# Changing a nanobody against a YafQ family toxin

The target is a type II toxin-antitoxin system YafQ family toxin from Actinomycetota.

Target sequence: MLRVAYTAKFQRDVKRLKKKHYDLGPLEALIDLVAQNTPEALEELRRRHNMHDLKGEWSGSRECHVANAGDWLVIWRDEDTFVIFQRTGSHDDLFR

Starting nanobody, numbered sequentially along the chain: EVQLVESGGGLVQAGGFLRLSCELRGSVFSVLRMAWFRQAPGKEREFVAGMGLSTYYAEFVKGRFTISRDNAKSTVYLQMSSLKPEDTAIYFCARALTLTGARLPSAYDYWGRGTQVTVSS

Folding the sequences together gives this model.
């Protein structure tokens, strides 16, 4: 299981979602899944959460969908021994 | 070896204040969630407060306690105020690598030895 870090911007994104009364449970479960870093977890992320690599200015980062409802994304970067969660929110919030 | 070291317990009068500290020592693993549990004599260990992505409090806390974290010191705090005799217990710090299962003792994989809090009337 990888060590998890959060950027300041990710923390601000989480506060915004909590203020909008989002249930953070699905996000917590997703972070646990990413941190597992097993072949099985990665396959679940790909198949059930549409995980893919980002391009351009986000090169080296990955994105997936948090839940099967709504427009809720998470962006993170893999480092050797840990993952850094960078952003979370709607597609418009992250790519506008 | 992972160790959790609690401190700050003691004897205090009802209505008083205490700040408990929990230092995480020797950890090379991810720390996703920290929590405080308490156990009074003859009772089961019960959830008090937890911190992961957000903070969570047991209903009986009712705003009297605040959990916080200082990542630079690898330390979690429990600021306790408006203490009541019913708060008398051994307070345990716990750590989990996962964010889910926040309120269950079984969701935590490392435990401190506890610090005694005694609230006199």

All structures and binding outcomes here are predicted, not measured.

## 1. Positions 30, 55 and 99

The changes are S to P at position 30, T to L at 55 and L to I at 99. In CDR1, S30 lies against target R3 and hydrogen-bonds to the V4 backbone. In CDR2, T55 grazes target K18. In CDR3, L99 rests on target E28 and I31, with a backbone hydrogen bond to D32.

The predicted outcome is a large loss, and the parent stays. No reliable pose emerges. Proline cannot reproduce serine's side-chain bond, but any of the three changes could be responsible.

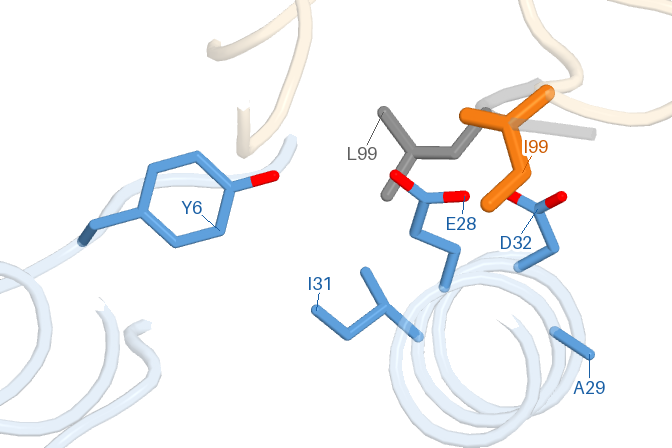
L to I at 99, overlaid on the parent's pose near target E28, I31 and D32, with the old side chain gray, the new one orange and target residues blue. Dashes in these pictures mark polar contacts in a single prediction; a bond that most other predictions lack is treated as absent in the text.

## 2. Positions 29 and 99

This mutant carries F to R at position 29, which has no steady target contact, and L to F at 99, beside target E28, I31 and D32.

Predicted binding improves, and the mutant becomes the parent. R29 only brushes target R3, while F99 keeps the backbone bond and extends its packing to D32. CDR2 also resettles: L53 gains backbone bonds to target K18 and E28, and S54 gains one to E28, while L53 leaves I31 and S54 leaves K18. The broader ring may cover the target helix better, though neither change is tested alone.

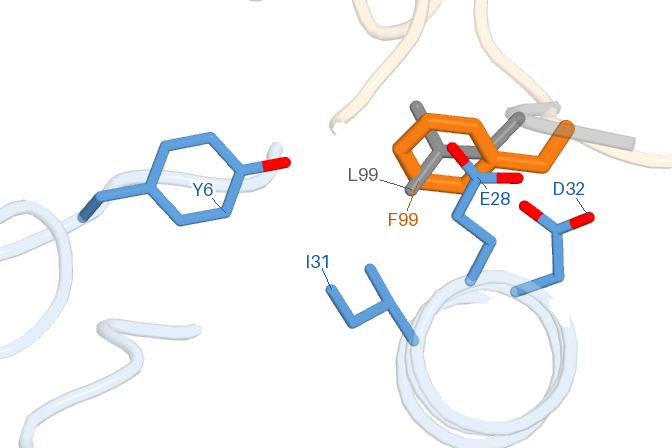
L to F at 99, with target Y6, E28, I31 and D32.

## 3. Positions 30 and 53

Here the changes are S to R at position 30 and L to F at 53. S30 bonds to the target's V4 backbone, and L53 nestles against target L24, L27 and E28.

The pair greatly weakens the predicted interaction and is dropped. With no dependable pose, charge repulsion near target R3 and crowding at 53 are only possibilities.

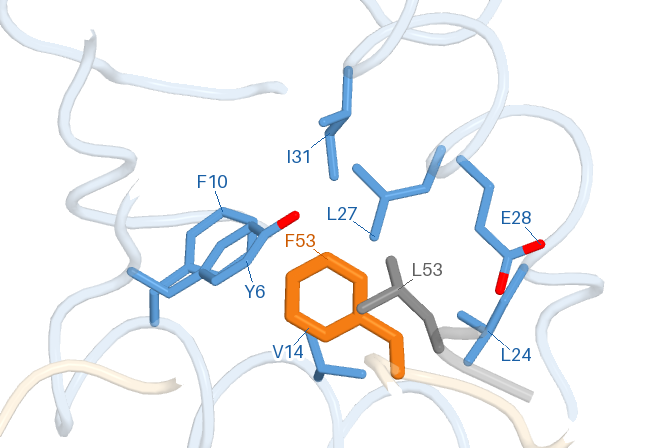
L to F at 53, among target Y6, V14, L24, L27, E28 and I31.

## 4. Positions 30 and 99

S to T at position 30 accompanies F to L at 99. S30 holds the target's V4 backbone, and F99 covers target E28, I31 and D32.

This mutant is expected to bind worse than the parent, which stays. T30 makes no steady contact, L99 loses the packing on D32, and CDR2 reverts to its earlier contacts. That reversal suggests F99 supports the CDR2 arrangement, although the lost bond at 30 may also cost something.

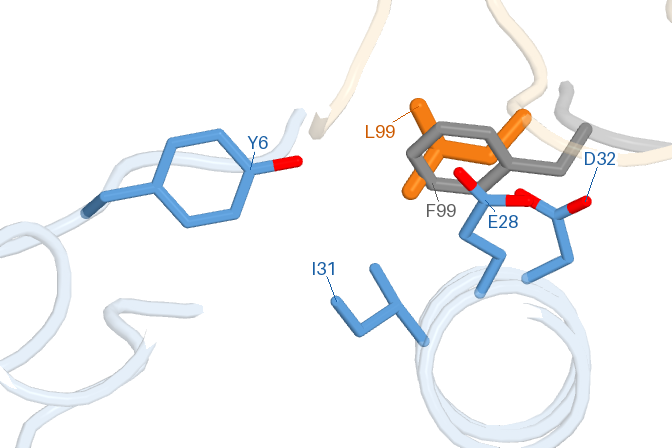
F to L at 99, beside target E28, I31 and D32.

## 5. Position 98

The single change is T to K at position 98 in CDR3, where threonine now rests on target M1.

The computed outcome is a loss, so threonine stays. K98 still touches M1, but binder S54 loses its backbone bond to target E28. The longer side chain may nudge the nanobody's seating.

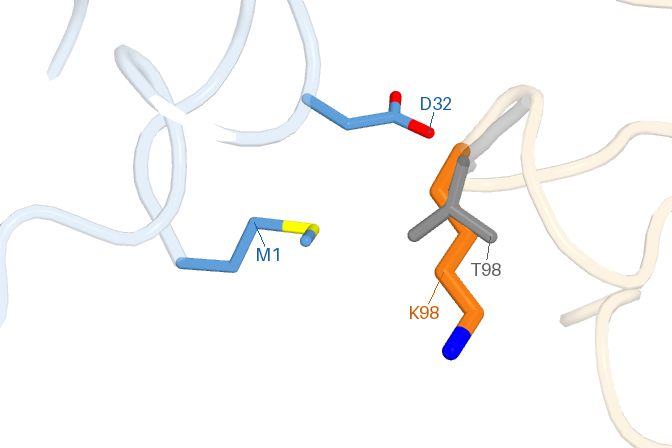
T to K at 98, with target M1 and D32.

## 6. Positions 52 and 98

This mutant combines G to L at position 52 with T to S at 98. G52, in CDR2, barely reaches target E28, and T98 contacts target M1.

Modelled binding suffers badly, and the parent stands. No trustworthy pose is found. Adding a leucine side chain where glycine has none looks the more disruptive change, but the two cannot be separated here.

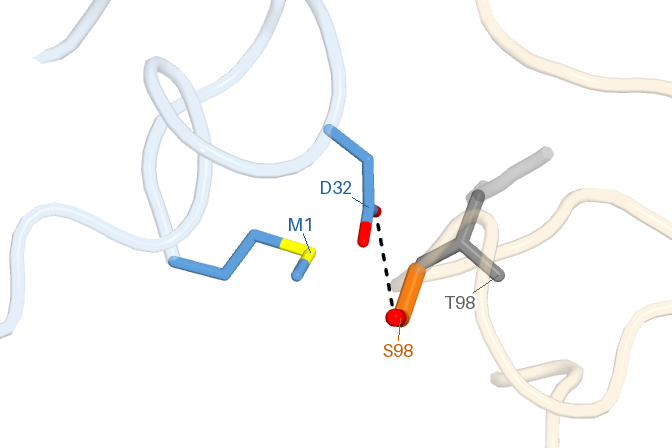
T to S at 98, near target M1 and D32.

## 7. Positions 30 and 99

The changes are S to D at position 30, which bonds to target V4, and F to I at 99, which lies across target E28, I31 and D32.

Together they sharply weaken the predicted interaction and are discarded. The complex has no convincing pose. Aspartate cannot donate a hydrogen bond as serine can, and isoleucine branches close to the backbone, so either might fit poorly.

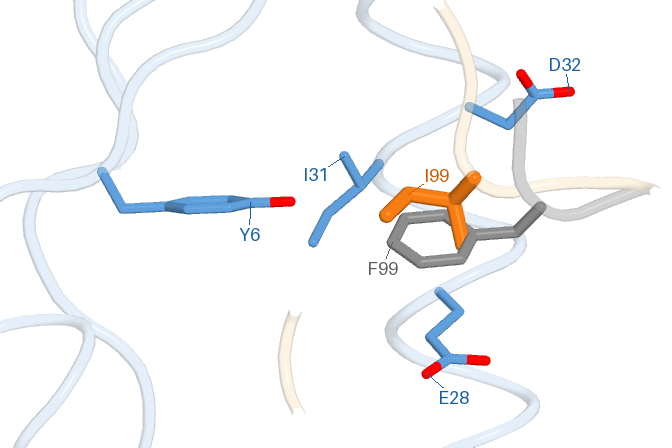
F to I at 99, with target Y6, E28, I31 and D32.

## 8. Positions 98 and 100

T to K at position 98 is paired with T to A at 100. T98 touches target M1, while T100 hydrogen-bonds to target D32 through both backbone and side chain.

The mutant is predicted to bind better and becomes the parent. K98 skims D32, and A100 keeps only the backbone bond. Since K98 alone scores as a predicted loss, alanine makes the difference in this pairing. Perhaps the smaller residue lets the loop settle with lysine near the acidic D32, but the contacts do not establish this.

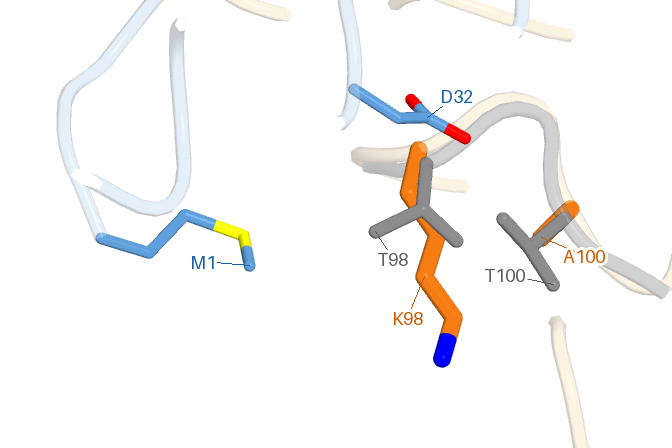
T to A at 100 and T to K at 98, with target M1 and D32.

## 9. Positions 31 and 53

This mutant has V to F at position 31 and L to F at 53. V31 has no steady target contact, whereas L53 sits against target Y6, L24, L27 and E28.

The predicted result is a large loss, so neither change is kept. No reliable pose remains to inspect. Both mutants with F53 so far fare badly, which casts suspicion on that ring.

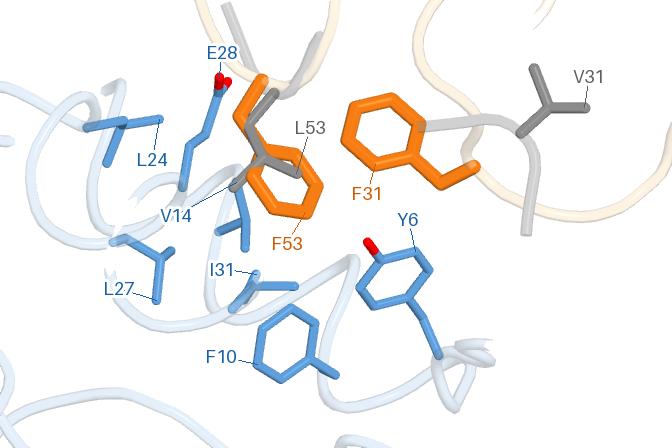
L to F at 53 and V to F at 31, with target Y6, L24, L27 and E28.

## 10. Positions 52 and 54

The changes are G to N at position 52 and S to A at 54. Both old residues lightly touch target E28, and S54 also grazes L24.

Predicted binding falls steeply, and the parent stays. No clear pose forms. These residues flank L53, so disturbing them could misplace its backbone bonds.

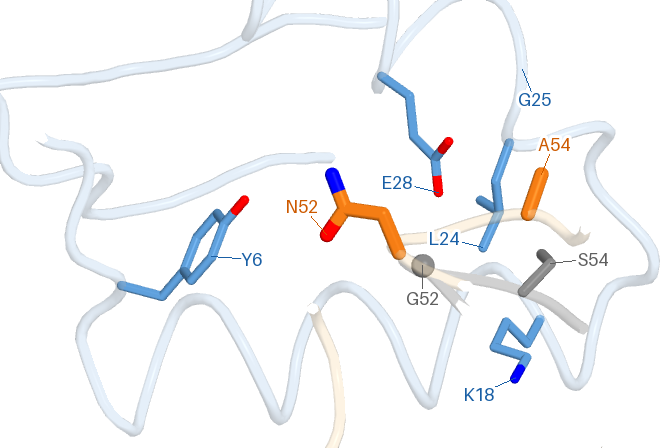
S to A at 54 and G to N at 52, near target K18, L24 and E28.

## 11. Positions 32, 53 and 56

Three changes come together: L to D at position 32, L to F at 53 and Y to F at 56. L32 leans on target V4, L53 occupies the patch around target L24 and L27, and Y56 hydrogen-bonds to target E28.

The set is predicted to weaken the interaction severely and is dropped. The pose is unresolved. It puts a charge beside a hydrophobic residue, enlarges 53 and removes a bonding hydroxyl, so no single cause stands out.

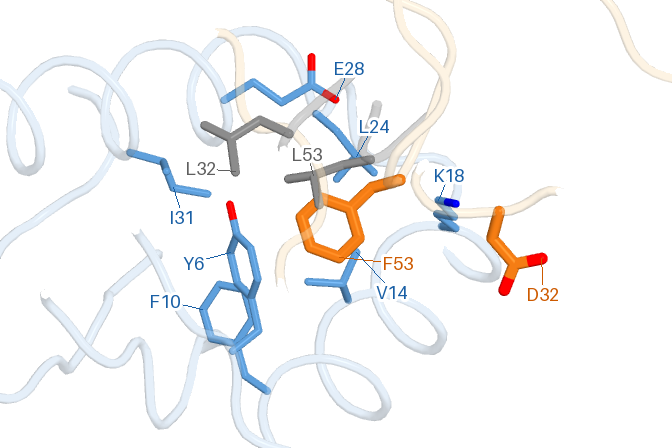
L to F at 53 and L to D at 32, with target Y6, V14, L24 and E28.

## 12. Positions 52, 53 and 99

This mutant carries G to S at position 52, L to V at 53 and F to Y at 99. G52 grazes target E28, L53 contacts target Y6, L24, L27 and E28, and F99 covers target E28, I31 and D32.

Expected binding is far worse than the parent's, and nothing carries forward. No credible pose appears. Valine may be too short for its patch, but the other changes confound that reading.

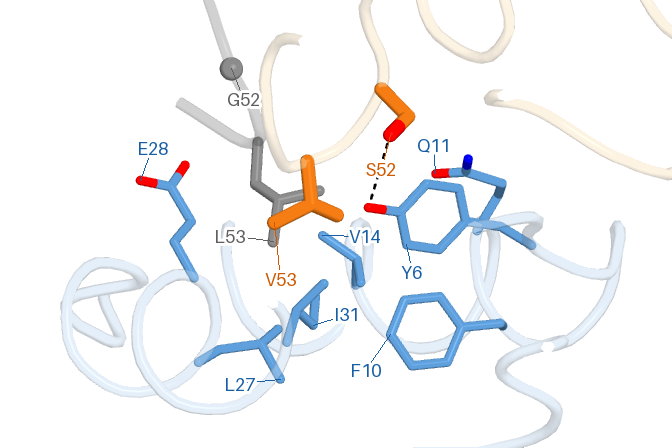
L to V at 53 and G to S at 52, with target Y6, L27, E28 and I31.

## 13. Position 52

G to S at position 52 now comes alone, replacing the glycine that just touches target E28.

The computed outcome is a large loss, with no reliable pose, and glycine stays. Leucine, asparagine and serine all accompany steep declines, suggesting that this spot needs glycine's small size or backbone freedom. Serine alone could also account for the previous mutant's result.

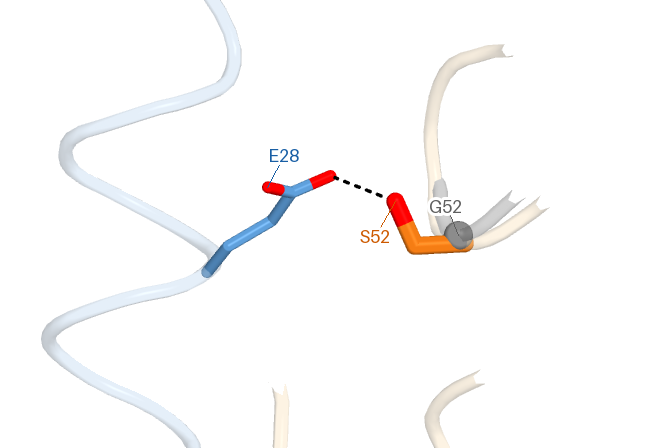
G to S at 52, beside target E28.

## 14. Positions 55, 106 and 107

The changes are T to E at position 55 in CDR2, with S to E at 106 and A to S at 107 in CDR3. None of the old residues has a steady target contact.

Modelled binding improves, and all three enter the parent. E55 forms a salt bridge with target K18, while E106 and S107 still make no lasting contact. The charge pair is the likeliest explanation, though it is not isolated.

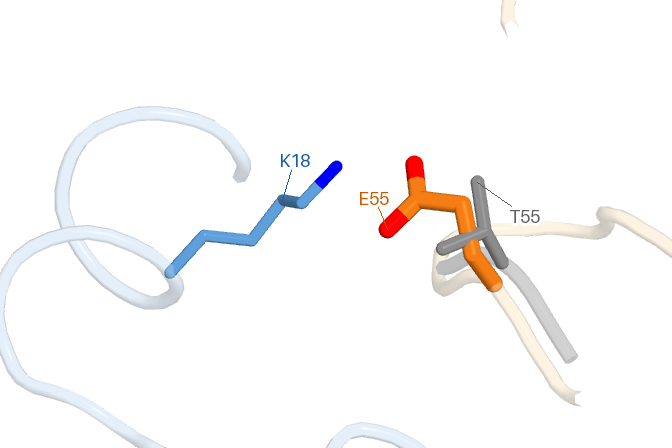
T to E at 55, with target K18.

## 15. Position 53

L to F at position 53 is made alone. Leucine lies against target L24, L27 and E28, with backbone bonds to K18 and E28.

The change greatly weakens the predicted interaction, so leucine stays. Yet F53 keeps those contacts and adds target Y6, V14 and I31, while binder L32 gains Y6. The contacts do not explain the loss. The ring may fit with strain, consistent with every F53 mutant faring badly.

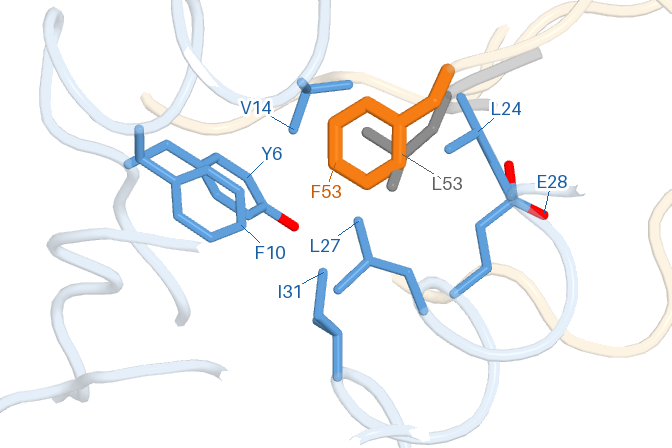
L to F at 53, amid target Y6, V14, L24, L27, E28 and I31.

## 16. Position 30

The change is S to F at position 30, where serine hydrogen-bonds to the target's V4 backbone.

This mutant is predicted to bind better and becomes the parent. F30 gives up the bond but spreads over target R3, V4, A5 and F82, and binder L32 gains contact with Y6. Broad, largely nonpolar packing apparently outweighs the lost bond. Proline, arginine, threonine and aspartate offer no such aromatic surface, though each is tested only alongside other changes.

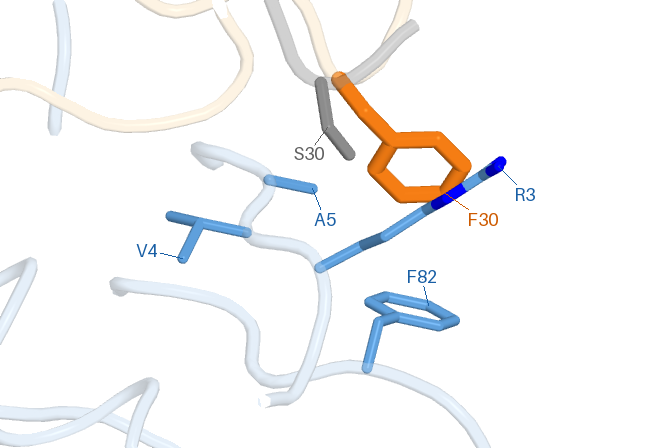
S to F at 30, with target R3, V4, A5 and F82.

## What this target wants

The best design is mutant 16, with a confidently modelled interface and predicted binding far better than at the start. It carries R29, F30, E55, K98, F99, A100, E106 and S107.

Final sequence: EVQLVESGGGLVQAGGFLRLSCELRGSVRFVLRMAWFRQAPGKEREFVAGMGLSEYYAEFVKGRFTISRDNAKSTVYLQMSSLKPEDTAIYFCARALKFAGARLPESYDYWGRGTQVTVSS

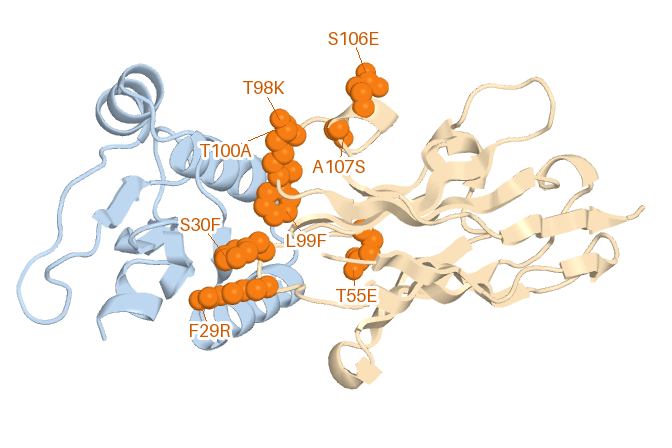
The final complex, with the target pale blue, the binder pale orange and side chains that differ from the start as orange spheres.

The predictions favor hydrophobic side chains at three binder sites. F30, with L32 nearby, covers the target strand around V4 and neighboring F82. L53 fits among target Y6, V14, L24 and L27 while its backbone bonds to K18 and E28. F99 lies along the target helix at E28, I31 and D32.

Around these, the favored design pairs an acidic residue at 55 with target K18 and retains the bond from Y56 to target E28. It has a small residue at 100, whose backbone holds target D32, and lysine at 98 is favored only alongside that alanine.

The clearest things to avoid, by these predictions, are a side chain at 52 and phenylalanine at 53, however many contacts the ring appears to add.